Side-chain swaps in a minibinder against a YunC family protein

The site on this YunC family protein, from Candidatus Methanomethylicales, posed a mixed chemical problem: a binder had to cover a broad hydrophobic surface, accommodate charged side chains around it and satisfy the backbone hydrogen-bonding groups along a strand edge.

Target sequence: MIEISQIENLNAIGIKVSMPGAPPLILIRGTRGALFCGYLNTEVAERLGLAAAIVGGVKNFEEMLEKPVTYSTRKAIELGVKPGMSGRDALNLLI

Starting design, a 90-residue minibinder: MKKKKIKLSEEDKPIIAEDLILIIQFMSDQGSPSDEKSIEEGFKFLKSLIENGFSKEDLIKILKIMIKAFEDDPEYAEFFEKLLKKLEES

This is the structural model for those sequences.
Amino acid sequence: MIEISQIENLNAIGIKVSMPGAPPLILIRGTRGALFCGYLNTEVAERLGLAAAIVGGVKNFEEMLEKPVTYSTRKAIELGVKPGMSGRDALNLLI
Amino acid sequence: MKKKKIKLSEEDKPIIAEDLILIIQFMSDQGSPSDEKSIEEGFKFLKSLIENGFSKEDLIKILKIMIKAFEDDPEYAEFFEKLLKKLEES
């Protein structure tokens, strides 16, 4: 099942894909980049030149906004997104 | 946290589809993206995207881009190639 939601009246679209027996796929897409759950392959994201930040171990959008970024692609770093930021702070730089 | 369920605009659909395809190679419990379980789960995911209004044609274009992007990593290229084949057959 796929949930598609606008997040906190931001220009940000949350996507959650429920997967029985496994952690859900979660992302929040902003206009300049996106937050991704730990499923994202960082080498792929870098190769494609994406502005992406990983927030791992999340089960819903709230956790994604609360937990720290563990990896930020070069393009996301150019936008000011750094490891250690909360997902919310990172998202605000990507919208 | 506030959230509101929405329907994707036609402009946003290909962007979101690309995001989702980028992460589907890890939907299996197995270590190889090209095993049959991984391909089956990836194809189920693609079908659910279509059921949620994503264009089959856009998904095909995105898979071709992924195959090209991974041409120097055969295991991932094969994963996307097998998904493309299943999608084209459906």
């Amino acid at each position: 099942m796929i949930e598609i939601s606008q997040i906190e009246n931001l220009n940000a679209i949350g996507i959650k894909v429920s997967m029985p027996g496994a952690p859900p796929l979660i992302l929040i897409r902003g206009t300049r980049g996106a937050l991704f759950c730990g499923y994202l392959n960082t080498e792929v994201a870098e190769r494609l030149g994406l502005a992406a930040a990983i927030v791992g171990g999340v089960k819903n959008f709230e956790e994604m906004l609360e937990k720290p970024v563990t990896y930020s692609t070069r393009k996301a770093i150019e936008l000011g997104v750094k490891p250690g930021m909360s997902g919310r702070d990172a998202l605000n730089l990507l919208i | 946290m506030k959230k509101k369920k929405i329907k994707l605009s036609e402009e946003d659909k290909p962007i979101i589809a690309e995001d989702l395809i980028l992460i589907i190679q890890f939907m299996s419990d197995q270590g190889s993206p090209s095993d049959e379980k991984s391909i089956e789960e990836g194809f189920k995911f693609l079908k659910s995207l279509i059921e949620n209004g994503f264009s089959k044609e856009d998904l095909i274009k995105i898979l071709k881009i992924m195959i090209k992007a991974f041409e120097d990593d055969p295991e991932y290229a094969e994963f996307f190639e097998k998904l493309l084949k299943k999608l084209e057959e459906s």

In the starting model, the binder's N-terminal segment paired with the target's backbone from I4 to E8. Binder helix 1 lay across target I15, L25, L27, F36 and L40, while helix 3 met target V44, R47 and L48. All structures and binding effects here, however plausible, were computed rather than measured. Each candidate was made from the best design so far, the current lead, and compared with it.

1. D12K, in binder helix 1, was predicted to be strongly deleterious. The aspartate had rested against target I13, and with lysine the binder could no longer be placed reliably. That contact did not explain so large an effect, although reversing the charge may have upset the local electrostatics. The starting design remained the current lead.

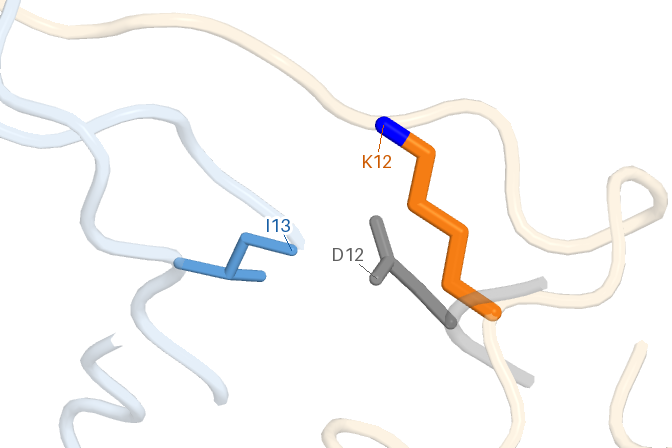
D12K overlaid on the earlier design's pose, with the old side chain in gray, the new one in orange and target I13 in blue. Each close-up shows one of several predicted models, with close polar atoms joined by dashes; some don't hold up in repeat predictions, and the text doesn't count them.

2. With I6W, the modelled interface deteriorated sharply. Binder I6, just past strand 1, had made a backbone hydrogen bond with target I4 and nestled among I4, S5, Q6 and I13. The candidate had no dependable binding arrangement, possibly because the bulky indole could not fit beside the paired strands. I6 was kept.

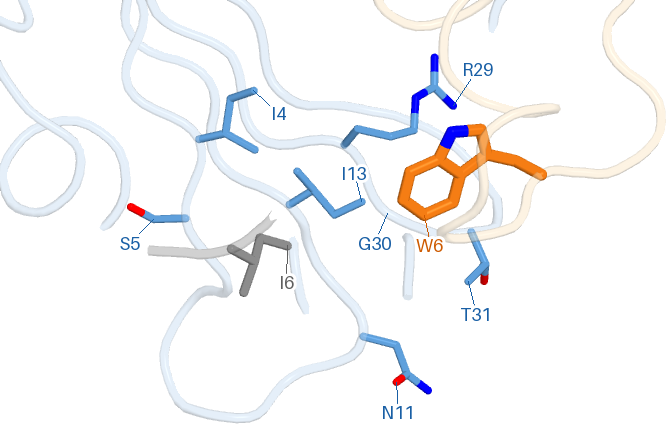
I6W overlaid on the earlier design's pose, near target I4, S5, I13 and R29.

3. F80Y, in binder helix 4, was predicted to be beneficial. Neither ring made persistent contact with the target, so the contacts offered no explanation. The added hydroxyl may have acted within the binder's own fold. This candidate became the current lead, and Y80 was carried forward.

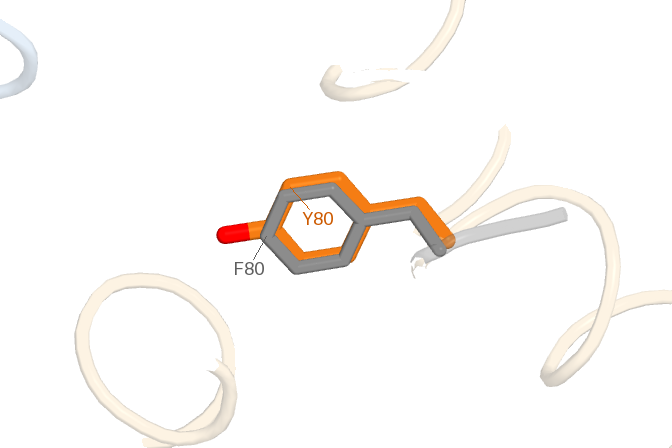
F80Y, with no target residue near enough to be drawn.

4. I23L, in binder helix 1, was predicted to stabilize the complex greatly. In the current lead, isoleucine touched target L25, F36 and L40; leucine kept these and also reached Y39. Moving the branch point outward probably improved the fit in this hydrophobic patch, and leucine generally suits helices better. The Y39 contact alone was a doubtful explanation, since isoleucine had made it in the starting model. The swap was adopted.

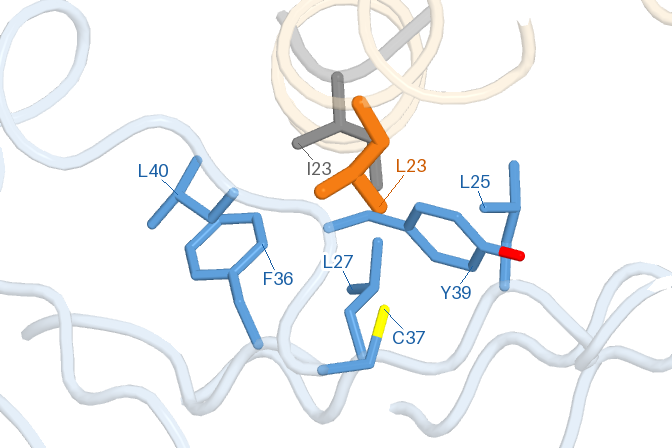
I23L among target L25, L27, F36, C37, Y39 and L40.

5. D12N+L22F was predicted to be highly deleterious. Binder D12 had adjoined target I13, and binder L22 had sat among target F36, L40, V44 and L50, but the candidate could not be positioned with confidence. Loss of the negative charge would fit the D12K result, though crowding by the phenyl ring was also possible. Neither swap was kept.

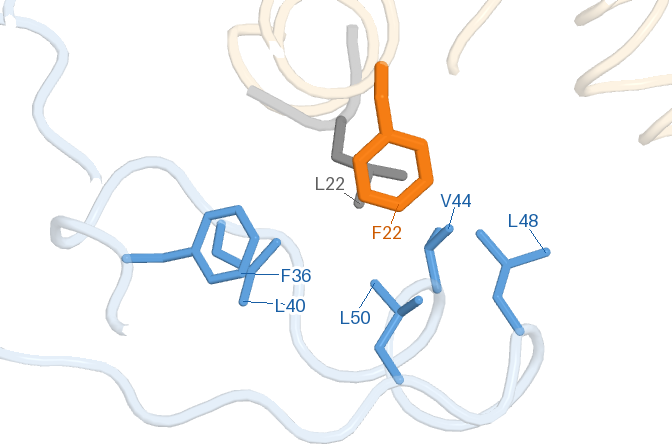
L22F beside target F36, L40, V44, L48 and L50.

6. K5R, in binder strand 1, was predicted to be neutral. Lysine had only grazed target I4 and S5, and arginine brushed the same residues plus E3. Exchanging one long, positive side chain for another apparently mattered little at such a lightly engaged position. The current lead retained K5.

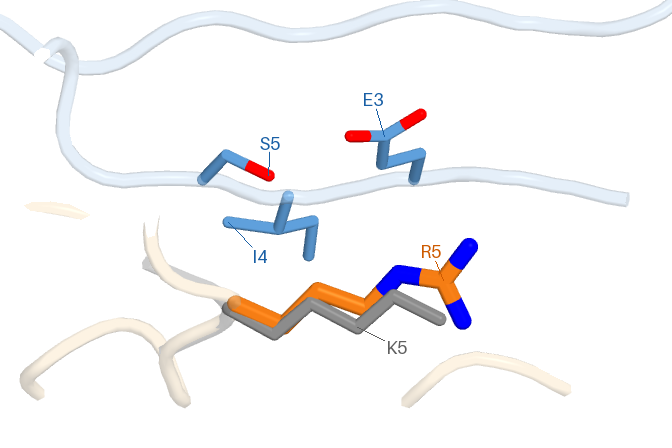
K5R alongside target E3, I4 and S5.

7. F45D, in binder helix 2, was predicted to destabilize the complex severely. The phenyl ring had leaned on target L25, whereas aspartate made only marginal contact with M19. Elsewhere, the salt bridge from binder D72 to target R47 disappeared. A short, charged group was probably a poor cover for this nonpolar surface, which offers little compensation for stripping water from a carboxylate. F45 stayed.

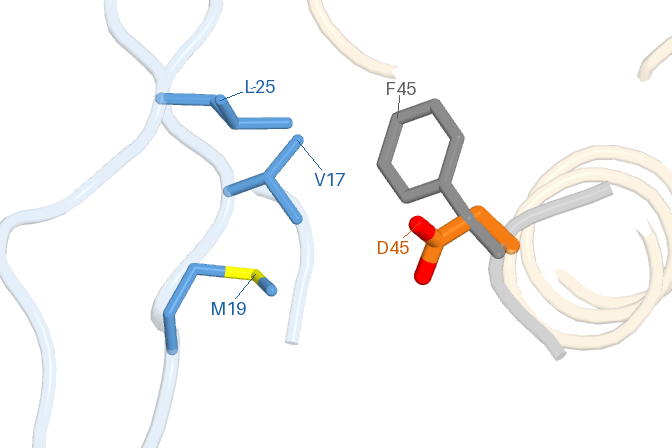
F45D near target V17, M19 and L25.

8. The modelled interface deteriorated with F26L+F45M. Binder F26 had contacted target Y39, and leucine reached Y39, L40 and N41; at position 45, methionine traded target L25 for V17 and M19. Binder L23 gained target C37, while binder L22 lost L50. Both replacements were hydrophobic, so shape or ring surface may have mattered, but their effects could not be separated. Both were dropped.

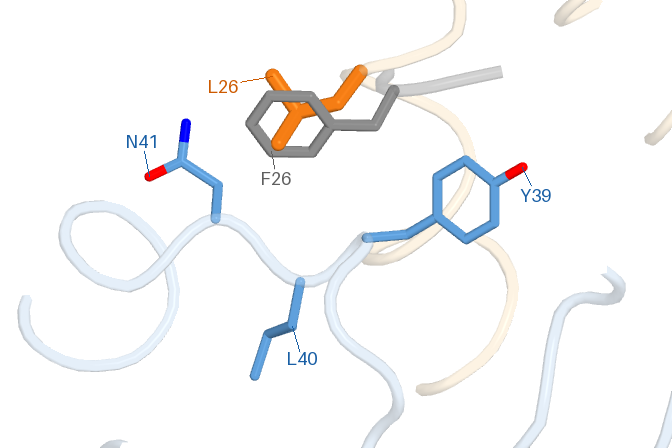
F26L next to target Y39, L40 and N41.

9. D19A+M66I was predicted to be strongly deleterious. Binder D19, in helix 1, had formed a salt bridge with target R29 while lying against L27 and F36, and binder M66, in helix 3, had touched target L48. No trustworthy placement emerged for the candidate. Removing the charge pair was a plausible cause, although a β-branched residue in helix 3 could also have contributed. The current lead stood.

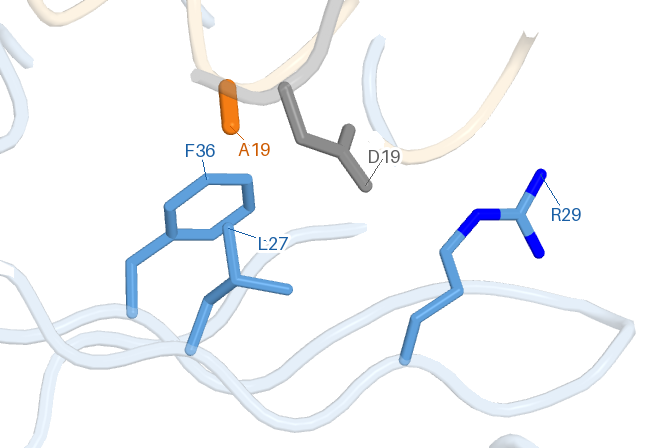
D19A facing target L27, R29 and F36.

10. L22R caused the modelled interface to deteriorate markedly. Leucine had fitted among target F36, L40, V44 and L50, whereas arginine lay against only L48 and L50. Binder D72 also lost its salt bridge with target R47. The likely difficulty was placing a charged guanidinium group in a hydrophobic patch without an acidic partner. L22 was retained.

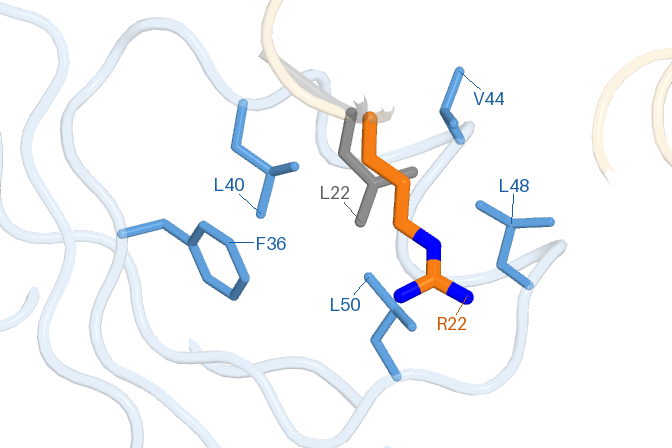
L22R with target F36, L40, V44, L48 and L50.

11. For N52R, in binder helix 2, the predicted effect was neutral. Arginine preserved the contact with target I2 and added a hydrogen bond to its backbone. Binder F45 shifted from target L25 to I2, binder A69 replaced M66 against target L48, and binder L22 lost target L50. These gains and losses may have cancelled, and the swap was not adopted.

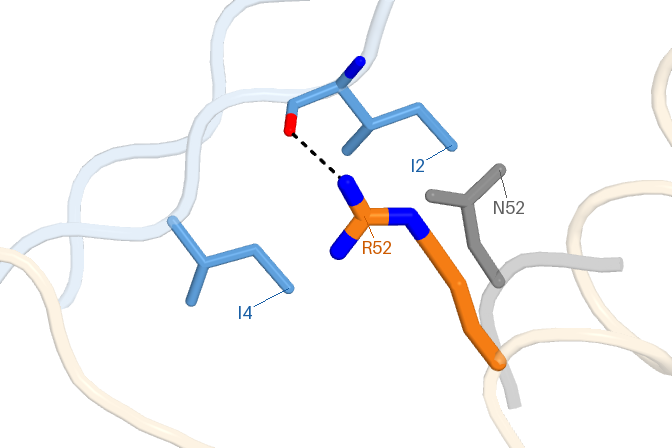
N52R beside target I2 and I4.

12. M1R+K2H, at the binder's N terminus, was predicted to destabilize the complex substantially. Methionine had tucked against target I7, E8, F61, E62 and L65, but arginine found no lasting contact. Histidine preserved the backbone hydrogen bond that K2 had made with target E8. This pattern suggested the loss of a hydrophobic anchor at position 1, although neither swap was tested alone. The pair was discarded.

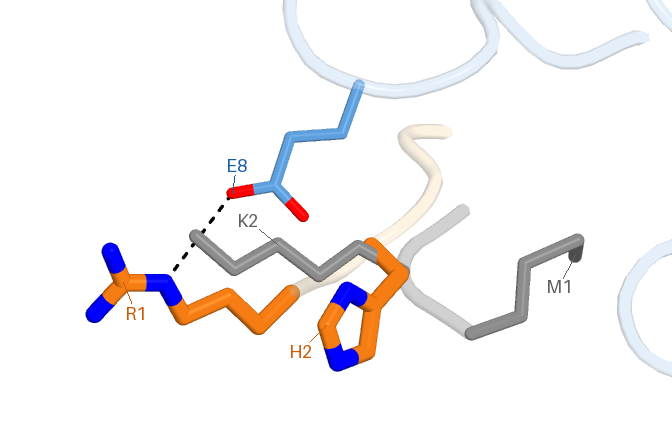
M1R+K2H near target E8, with the old binder overlaid on the new pose.

13. M1I+N52Y was predicted to be deleterious. Isoleucine touched the same target residues as methionine, while position 52 moved from target I2 to I4. The contacts did not clearly account for the decline; a less adaptable side chain at position 1 or a bulky ring at 52 could have been responsible. The current lead was unchanged.

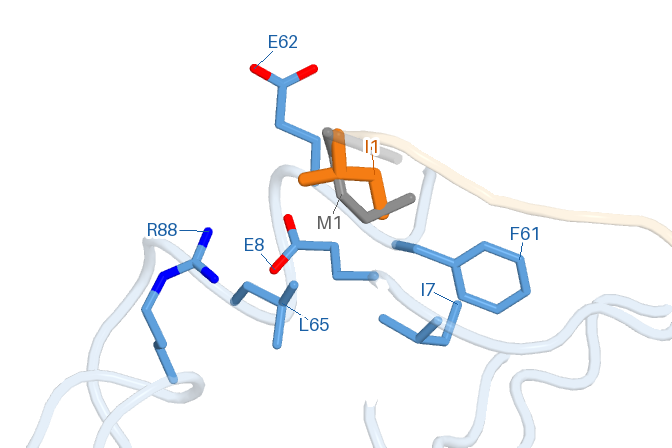
M1I near target I7, E8, F61, E62 and L65.

14. With L23F+M27V, both in binder helix 1, the modelled interface improved greatly. Phenylalanine kept the leucine's contacts with target L25, F36, Y39 and L40 and added C37. Binder M27 had lacked a consistent partner in the current lead, and valine lightly brushed target M19 and L25. The larger ring plausibly filled the hydrophobic patch more completely, but the gain could be assigned only to the pair. Both swaps entered the current lead.

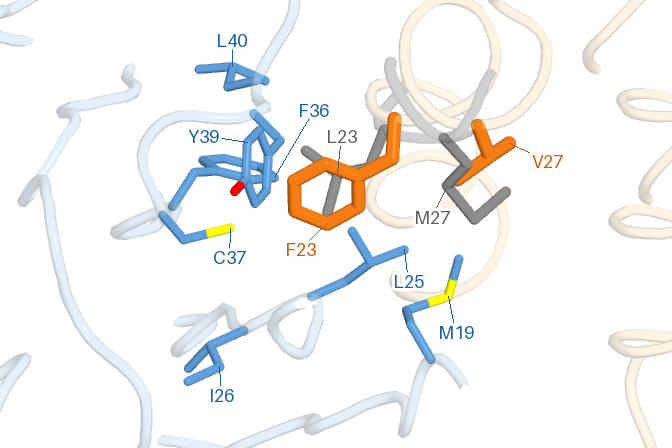
L23F+M27V among target M19, L25, F36, C37, Y39 and L40.

15. F23L+F26G was predicted to destabilize the complex. Leucine reached the same target residues as F23, including C37. Binder F26 had covered target L25 and Y39, whereas glycine scarcely met Y39. Binder L22 lost its backbone hydrogen bond with target N41, and binder Y76 lost its hydrogen bond to E43 and contact with V44. Reduced hydrophobic bulk and glycine's tendency to loosen helices were both plausible causes. The two phenylalanines stayed.

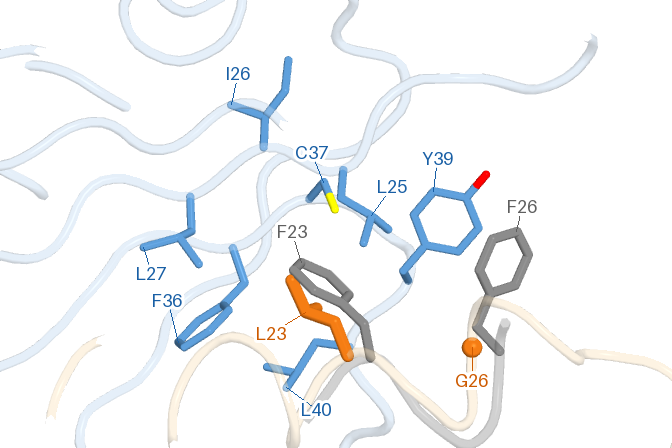
F23L+F26G opposite target L25, F36, C37, Y39 and L40.

16. Q25L, in binder helix 1, was predicted to be deleterious. Glutamine had hydrogen-bonded to target N41, which a leucine side chain cannot do, and the replacement only skimmed N41 and V44. The backbone bond from binder L22 to target N41 also vanished, as did the contact of binder L20 with target L27. The amide probably helped seat the helix at this polar spot, and Q25 was kept.

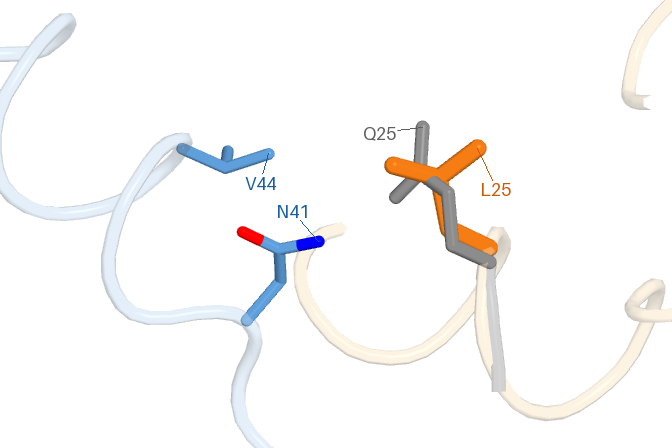
Q25L next to target N41 and V44.

17. Y76Q, in binder helix 4, left the modelled interface about as favorable as before. Tyrosine had hydrogen-bonded to target N41 and E43 and rested on E43 and V44, while glutamine held no regular contact. Binder L22 gained target V44 and binder F70 gained E43, but binder M66 lost L48. Either this repacking compensated or the tyrosine's bonds had contributed little. Y76 remained in the current lead.

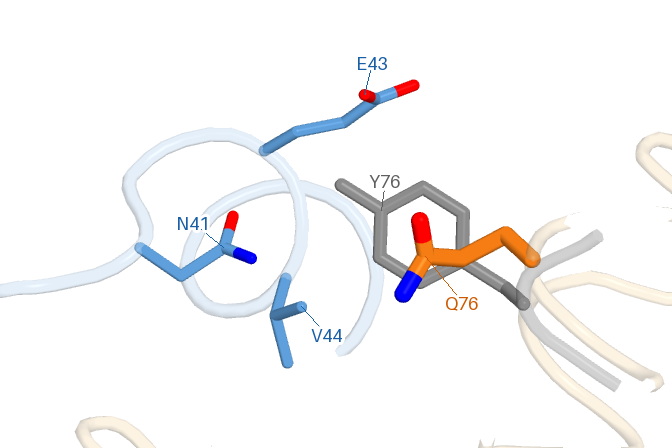
Y76Q near target N41, E43 and V44.

18. K2A+K5G was predicted to destabilize the complex strongly. Binder position 2 gave up its backbone hydrogen bond with target E8 and moved against F61. The pairing appeared to slip by one residue: binder M1 now bonded to target E8, K3 to Q6, and position 5, previously in glancing contact, to I4. Binder M1 left target F61 and L65, and binder K3 lost its salt bridge with E3. Glycine's flexibility or the removal of the lysines may have allowed the slip. Neither swap was kept.

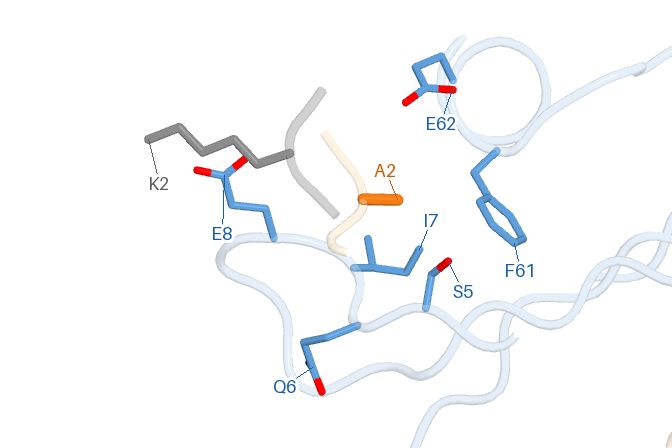
K2A beside target S5, Q6, I7, E8, F61 and E62.

The best design overall was candidate 14, whose predicted binding was far better than that of the starting design and whose interface was modelled with confidence. It carried I23F+M27V+F80Y, with position 23 having passed through leucine.

Final sequence: MKKKKIKLSEEDKPIIAEDLILFIQFVSDQGSPSDEKSIEEGFKFLKSLIENGFSKEDLIKILKIMIKAFEDDPEYAEFYEKLLKKLEES

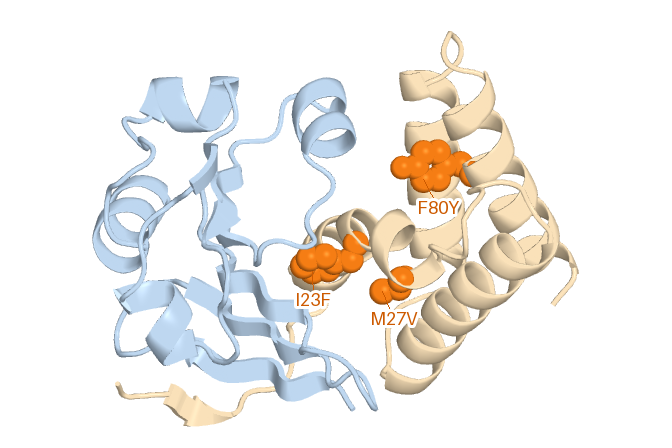
The whole final complex, with the target in pale blue, the binder in pale orange and the side chains that differ from the start as orange spheres.

Taken together, the predictions favored a hydrophobic face on binder helix 1. At position 23, facing target L25, F36, Y39 and L40, leucine was preferred to isoleucine, and phenylalanine accompanied by V27 did best. Leucine suited position 22, beside target F36, L40 and L50. Candidates that gave up the binder's aromatic F26 or F45 all fared worse, although only F45D was tested alone. Around this core, the favored polar residues were binder D19 opposite target R29, binder Q25 opposite target N41, and binder D12, whose role the contacts left unexplained.

Along the target's strand edge, the predictions favored keeping the original backbone pairing, with isoleucine at binder position 6 and methionine at position 1 against target F61 and L65. Binder positions 5, 52 and 76 tolerated the single swaps tried, and tyrosine was preferred at position 80, away from the interface. The models argued against charged side chains on the hydrophobic patches, a positive charge at position 12, a bulky ring at position 6 and, on evidence from paired swaps only, glycine in the binding strand or helix.